Student: The target is a PqqD family protein from Actinomycetes: MTPDSVLVFPLNVRIRNYRGKILLGGYEHAFELSESATFMCRQIDGTRTVRDIGQVVAAEFDVDPQTATQDATELFTQLVVADVVTVKE
The starting antibody Fv, numbered sequentially along each chain, is: VH: DVQLQESGPSLVKPSQTLSLTCSVTGDSISKGFLSWIRKFPGNRLEYMGFVLIYGRTVYNPSLKSRISITRDTSKNQYYLDLNSVTTEDTATYYCANGNGDYWGQGTLVTVSA VL: DIVLTQSPATLSVTPGNSVSLSCRASQSIINFLHWYQQKSHESPRLLIKYASTLMSGIPSRFSGSGSGTDFTLSINSVETEDFGMYFCQQARKSPWTFGGGTKLEIK

Backbone model:
Amino acid sequence: MTPDSVLVFPLNVRIRNYRGKILLGGYEHAFELSESATFMCRQIDGTRTVRDIGQVVAAEFDVDPQTATQDATELFTQLVVADVVTVKE
Amino acid sequence: DVQLQESGPSLVKPSQTLSLTCSVTGDSISKGFLSWIRKFPGNRLEYMGFVLIYGRTVYNPSLKSRISITRDTSKNQYYLDLNSVTTEDTATYYCANGNGDYWGQGTLVTVSA
Amino acid sequence: DIVLTQSPATLSVTPGNSVSLSCRASQSIINFLHWYQQKSHESPRLLIKYASTLMSGIPSRFSGSGSGTDFTLSINSVETEDFGMYFCQQARKSPWTFGGGTKLEIK
Repeated sequence: MTPDSVLVFPLNVRIRNYRGKILLGGYEHAFELSESATFMCRQIDGTRTVRDIGQVVAAEFDVDPQTATQDATELFTQLVVADVVTVKE
Repeated sequence: DVQLQESGPSLVKPSQTLSLTCSVTGDSISKGFLSWIRKFPGNRLEYMGFVLIYGRTVYNPSLKSRISITRDTSKNQYYLDLNSVTTEDTATYYCANGNGDYWGQGTLVTVSA
Repeated sequence: DIVLTQSPATLSVTPGNSVSLSCRASQSIINFLHWYQQKSHESPRLLIKYASTLMSGIPSRFSGSGSGTDFTLSINSVETEDFGMYFCQQARKSPWTFGGGTKLEIK
């Protein structure tokens, strides 16, 4: 995952609220998301780069943009491993 | 700096469970993204599975339900269990961080009667 | 699974000459292709991430190119320390997979 990567959700993947928990995934494969991870995933729109998402996160949580971009990169790489996010060509 | 080291038996009998430990020093296990990889005789490398930062595991389908990867955050250790081994599981086993920057030295496990 | 096909299987080269190693993917992996070096009795060493990003501490004689399905690792002016195995690895889709490797040996 690079800062210039653009992400999309697979068609069957949703962010859902279930019994007070925020879950990312389809019917059989879901991640429980933290507050910051939820915010990061909600920024995925098929046009924002990981760097763009990092800037939005940095503003929302009052943290360094480079750190926010690194955190987003680390999370999104793992979501790709778990098949709940894909990289747009 | 991160250092990883594999440990466990070097010889396992067929049908037994292969159990290995990866000890991590330097970075905390809270970053939590770690993989197990093996190298077969003949230089074929295979990702076995991952532990992700929220504790979720992702396993290579080729290992079916034989594999289990767990962790102990208090000891900064990750564990690999591979059930019902055969001679085809003879390989050098590595742990590595998920980014691939840091690898253990590898441990050869031979499965033989 | 995404299959990575490396060619040639063995490449013999005289030190000082340049070489290119090929990795081809069975489907597009965009730029999610990494290159590893493994010398005898050592662990794999990450050389290049995302097709072309050279890792810190790797000599500039190494470079990578390609996207989609066709990727190349180039070594300008091979040095004696470069002999060993080279593997490509894809990170586009689980399970992550390696190519079969290219052995770089002295001619």

Tutor: All structures and binding effects here are inferred by computation, not observed.

Student: What does L:N31V do?

Tutor: It is predicted to be advantageous, and this variant becomes the parent. Neither asparagine nor valine at this CDR-L1 position touches the target consistently, so contacts don't explain the gain.

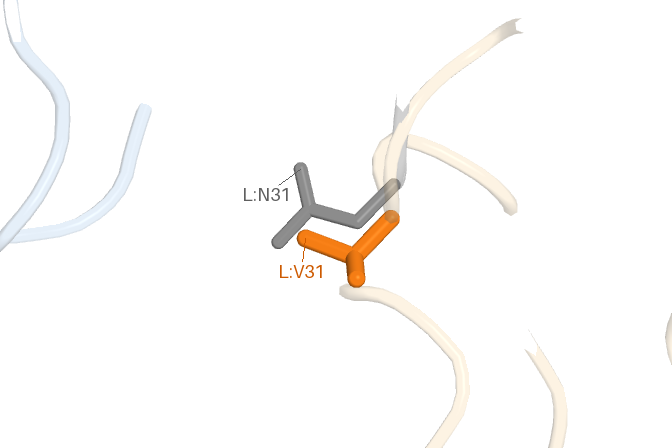
L:N31V has no target residue near enough to draw; close-ups show old side chains in gray, new ones in orange and target residues in blue. These views use one predicted model apiece and draw its polar contacts as dashes; the text follows the consensus of the predictions, so the two can differ.

Student: And L:R92K, in CDR-L3?

Tutor: It is predicted to be tolerated, with no gain, so the parent stays. L:Arg92 forms a salt bridge with the target's Glu89 and a hydrogen bond to its Val87 backbone. Lysine merely rests against Val87, suggesting those bonds are dispensable here.

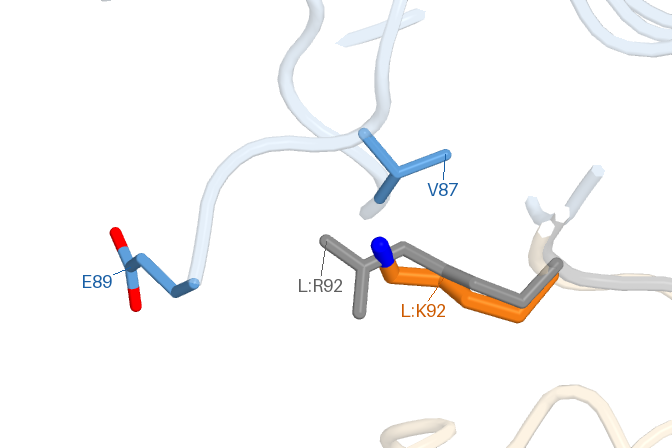
L:R92K with target Val87 and Glu89.

Student: What about H:I53Y, in CDR-H2?

Tutor: It ties with the parent in silico and is dropped. Tyrosine loses isoleucine's packing against Gln78 on the target's helix but keeps the backbone hydrogen bond to it, which needs no particular side chain.

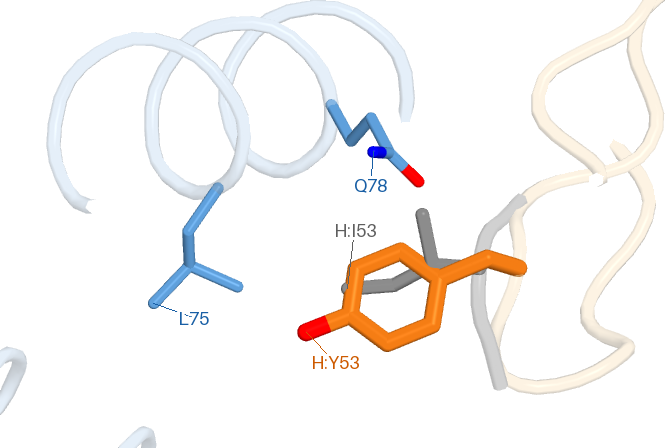
H:I53Y with target Leu75 and Gln78.

Student: How does H:I53S + H:Y54W fare?

Tutor: It outperforms the parent in silico and replaces it. H:Ser53 keeps the backbone bond to Gln78 and trades packing for another hydrogen bond to it. H:Tyr54 hydrogen-bonded to the target's Ser34 and touched Ala37; tryptophan instead lies against Phe31, Leu75, Gln78 and Leu79, while H:Leu52 and H:Arg56 ease away from Phe31. A broad ring plausibly suits that largely hydrophobic patch, but neither swap can be credited alone.

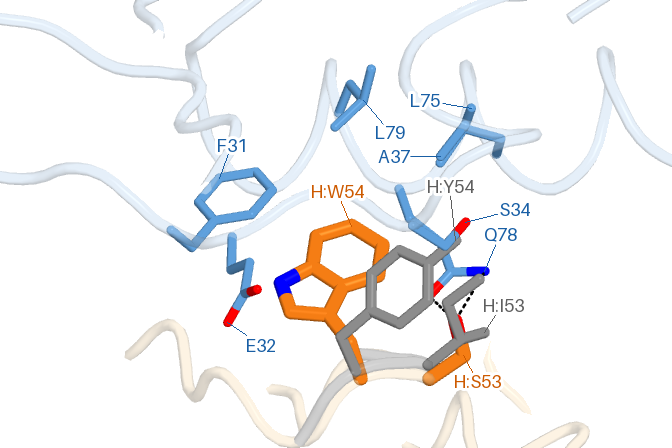
H:I53S + H:Y54W with target Phe31, Ser34, Ala37, Leu75, Gln78 and Leu79.

Student: What happens with H:F33I + L:I30D + L:F32W + L:R92E?

Tutor: It is predicted to be severely damaging, and no reliable complex emerges. In the parent, H:Phe33 in CDR-H1 covers the target's Gln78 and Val81, L:Ile30 meets Val87 and Glu89, and L:Phe32 meets Met1 and Val87. Acids at L:30 and L:92 might repel Glu89, though the cause isn't isolated.

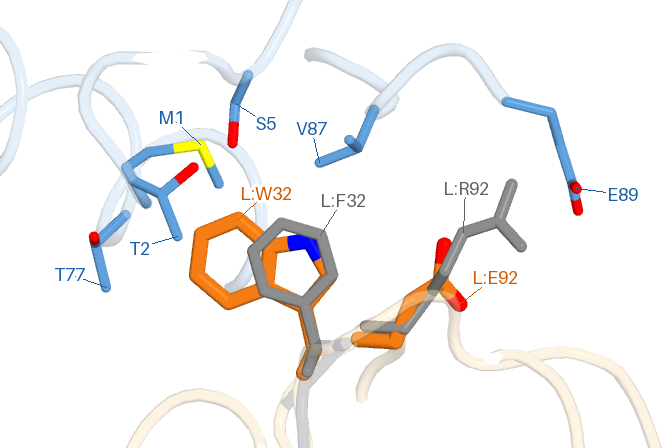
L:F32W and L:R92E laid onto the parent's pose, with target Met1, Val87 and Glu89.

Student: And L:I30V + L:F32V?

Tutor: This pair is inferior by the score. L:Val30 has no lasting contact, and L:Val32 keeps the target's Met1 but loses Val87. H:Trp54 also loses Leu75, and H:Val58 loses Ala82. The valines are probably too short to cover Val87.

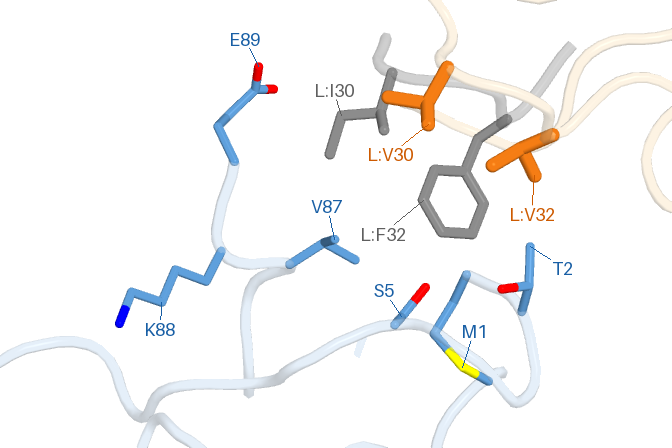
L:I30V + L:F32V with target Met1, Val87 and Glu89.

Student: What comes of H:V58M + L:I30L?

Tutor: It underperforms in silico. H:Met58 still touches the target's Val81 and Ala82, and L:Leu30 still touches Val87 and Glu89. However, L:Ser28 loses its hydrogen bond to Glu89, so side-chain shape may matter even when the partners stay the same.

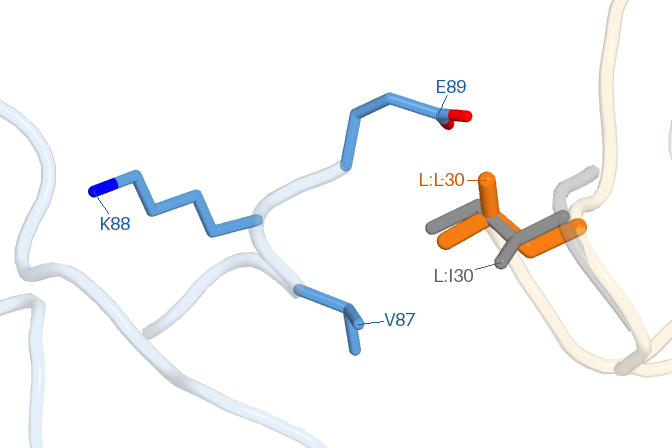
L:I30L with target Val87, Lys88 and Glu89.

Student: How about H:F33S + H:S53Q + L:Y50V + L:S94W?

Tutor: It is far inferior by the score, with no trustworthy placement. Besides altering Gln78's partners, it removes L:Tyr50, which lies against the target's Met1 and Thr2 and bonds to the Met1 backbone. It also puts bulk where L:Ser94 bonds to the Val81 backbone. Any of these could be responsible.

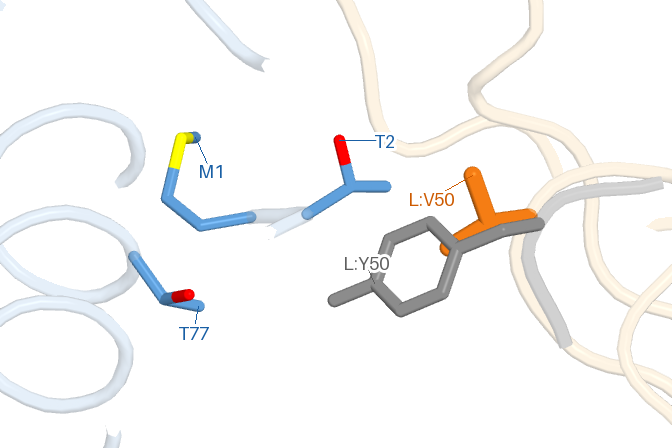
L:Y50V laid onto the parent's pose, with target Met1, Thr2 and Thr77.

Student: What of H:W54S + H:R56K + H:T57P + L:F32L?

Tutor: The set is predicted to be tolerated, and the parent stays. H:Ser54 gives up tryptophan's patch and only grazes the target's Phe31, which H:Leu52 regains. H:56 remains marginal, H:57 stays out of contact, and L:Leu32 keeps Met1 and Val87. Tryptophan therefore seems replaceable in this combination.

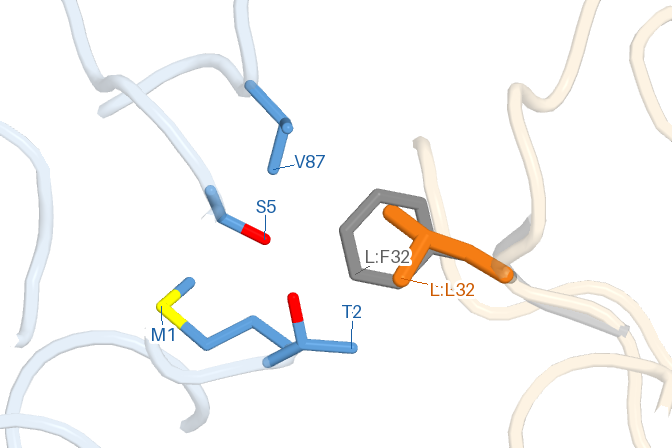
L:F32L with target Met1, Thr2, Ser5 and Val87.

Student: And H:L52I + H:V58F + L:I30L + L:F32L?

Tutor: It underperforms badly in silico. H:Ile52 trades the target's Val81 for Phe31, H:Phe58 and L:Leu30 keep their partners, and L:Leu32 loses Val87. H:Trp54 leaves Gln78, while the bonds from L:Ser28 to Glu89 and L:Arg92 to Val87 vanish. New contacts, from H:Trp54 to the Glu32 backbone and H:Arg56 to Phe31, apparently cannot compensate.

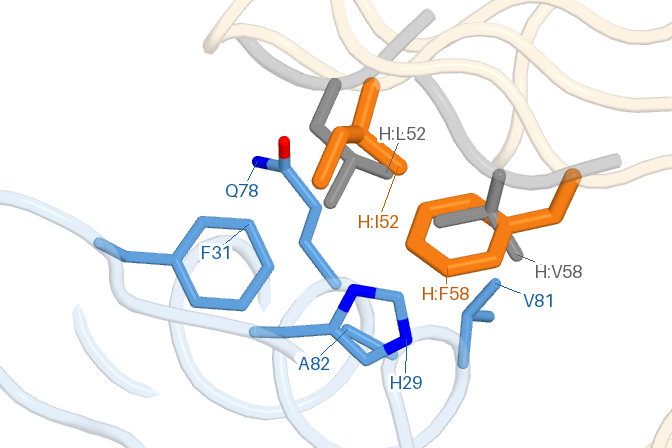
H:L52I and H:V58F with target Phe31, Gln78, Val81 and Ala82.

Student: What does H:F33P + H:R56K do?

Tutor: It is predicted to be damaging. H:Pro33 keeps the target's Gln78 but loses Val81, while H:Lys56 settles against Phe31 and Ala82. That lysine appeared in a tolerated variant, so replacing the aromatic ring with proline is the likelier cause.

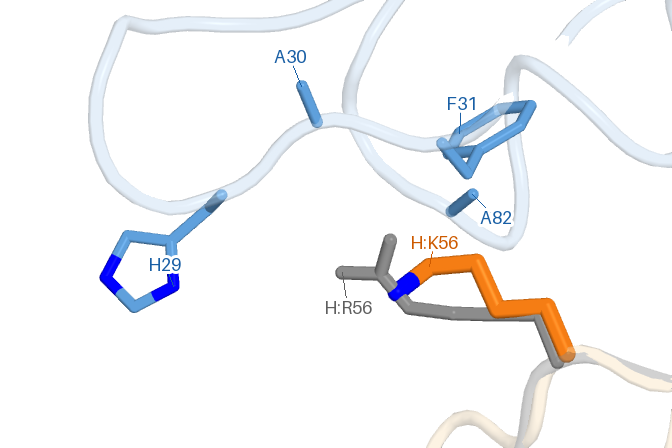
H:R56K with target His29, Ala30, Phe31 and Ala82.

Student: How does H:L52I + L:S28N + L:F32N + L:Y50N do?

Tutor: By the score it is far inferior, and the binder shifts. H:Ile52 loses the target's Val81, L:Asn28 loses Glu89, and L:Asn50 keeps only Thr2. L:Asn32 trades hydrophobic packing for a bond to the Met1 backbone. Also gone are H:Trp54's contact with Gln78, L:Ile30's with Val87 and L:Ser94's bond to Val81. Small polar side chains may cover Met1 and Val87 poorly.

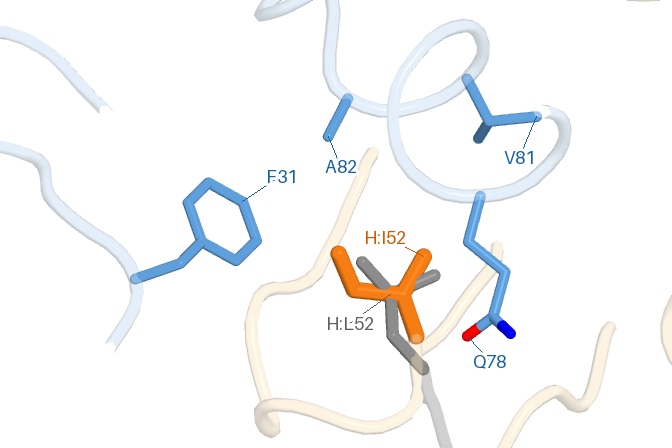
H:L52I with target Phe31, Gln78, Val81 and Ala82.

Student: What about H:S28D, in CDR-H1?

Tutor: It is predicted to be neutral and is set aside. Neither serine nor aspartate engages the target steadily.

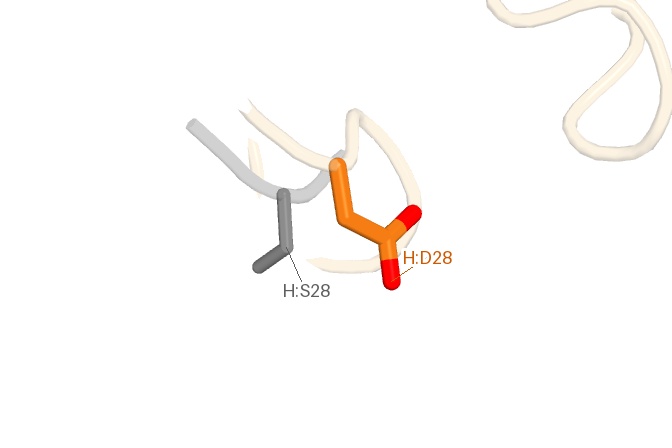
H:S28D, with no target residue near enough to draw.

Student: And L:S52T, in CDR-L2?

Tutor: The score is essentially unchanged, so the parent stays. This position makes no stable contact with or without the extra methyl group.

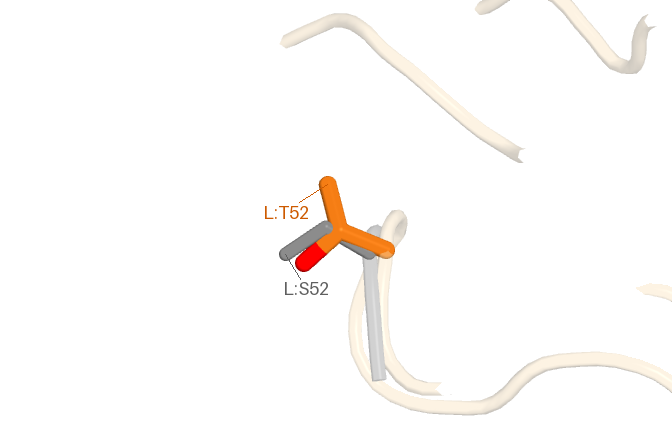
L:S52T, with no target residue near enough to draw.

Student: What happens with H:V58I + L:Y50N?

Tutor: The pair is predicted to be tolerated, but isn't kept. H:Ile58 touches the target's Val81 and Ala82, as valine does. L:Asn50 loses the packing against Met1 but keeps its backbone bond and the Thr2 contact, so the ring appears optional here.

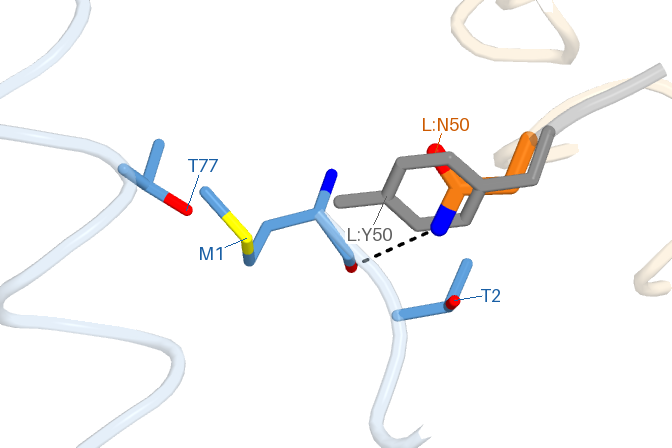
L:Y50N with target Met1, Thr2 and Thr77.

Student: How about H:S28D + H:R56N + H:V58I + L:M55E?

Tutor: It is superior by the score and becomes the parent. H:Arg56 only brushed the target's His29, Ala30 and Phe31, whereas asparagine sits against Phe31. H:Ile58 now reaches Phe31 as well as Val81 and Ala82. H:28 and L:55 stay out of contact. Better coverage of Phe31 may help, but no swap is isolated as the cause.

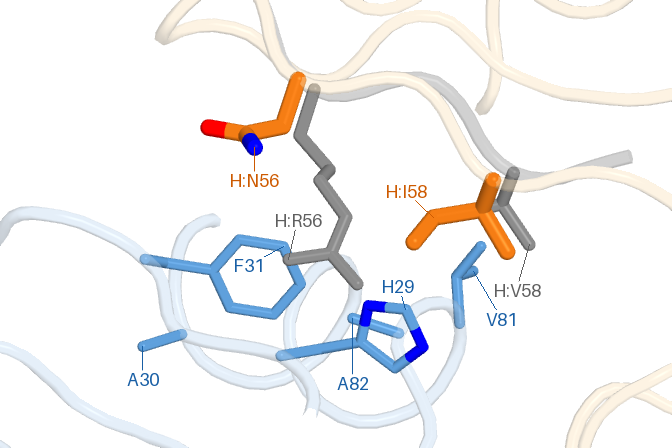
H:R56N and H:V58I with target His29, Ala30, Phe31, Val81 and Ala82.

Student: What comes of H:F33E + H:F50L + H:I58A + L:Y50H?

Tutor: It is predicted to be heavily damaging, leaving no dependable pose. The parent's H:Phe33 meets the target's Gln78, H:Phe50 and H:Ile58 meet Val81, and L:Tyr50 meets Met1 and Thr2. Stripping hydrophobic bulk from around the helix is a plausible cause.

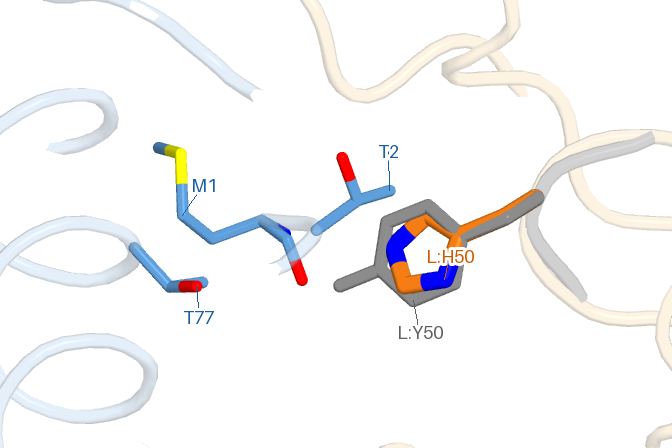
L:Y50H laid onto the parent's pose, with target Met1, Thr2 and Thr77.

Student: And H:L52R?

Tutor: It underperforms drastically in silico, with no credible complex. H:Leu52 only skims the target's Gln78, Val81 and Ala82, yet this swap alone is enough. A long, charged side chain probably cannot fit beside that largely nonpolar surface.

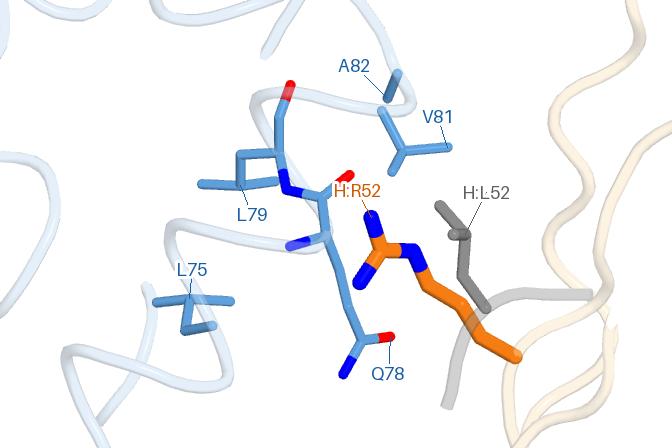
H:L52R laid onto the parent's pose, with target Leu75, Gln78, Leu79, Val81 and Ala82.

Student: Which design is best overall?

Tutor: The current parent, carrying H:S28D + H:I53S + H:Y54W + H:R56N + H:V58I + L:N31V + L:M55E. It is far superior to the start by the score, with a confidently predicted interface: VH: DVQLQESGPSLVKPSQTLSLTCSVTGDDISKGFLSWIRKFPGNRLEYMGFVLSWGNTIYNPSLKSRISITRDTSKNQYYLDLNSVTTEDTATYYCANGNGDYWGQGTLVTVSA VL: DIVLTQSPATLSVTPGNSVSLSCRASQSIIVFLHWYQQKSHESPRLLIKYASTLESGIPSRFSGSGSGTDFTLSINSVETEDFGMYFCQQARKSPWTFGGGTKLEIK

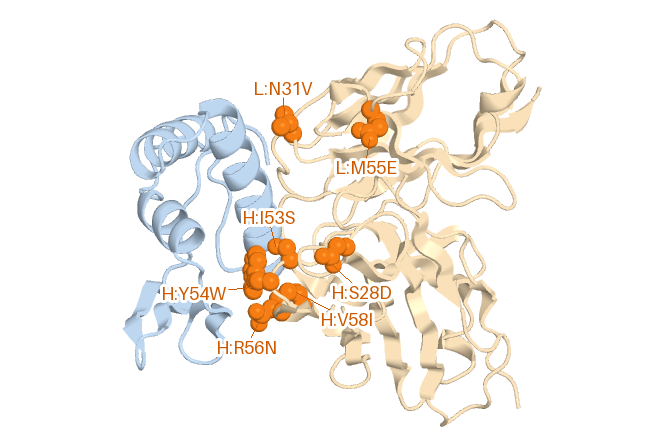
The final complex, with the target pale blue, the binder pale orange and side chains that differ from the start as orange spheres.

Student: What does this target want from a binder?

Tutor: The predictions favor hydrophobic cover around its helix from Leu75 to Ala82 and the nearby Phe31. That means aromatics at H:Phe33, H:Phe50 and L:Trp96, which touches Thr77 and Val81, with leucine at H:52 and isoleucine or valine at H:58. H:Ser53 and L:Ser94 add hydrogen bonds to Gln78 and the Val81 backbone. H:Trp54 and H:Asn56 fit well, though neither is shown to be essential.

Around the target's Met1, Val87 and Glu89, they favor L:Ile30, a sizeable hydrophobic residue at L:32, a hydrogen-bonding one at L:50, L:Ser28, and arginine or lysine at L:92.

The clearest thing to avoid is arginine at H:52. On evidence from combined swaps, the predictions also disfavor replacing H:Phe33, shrinking L:30 and L:32 to valine, and placing acids beside Glu89.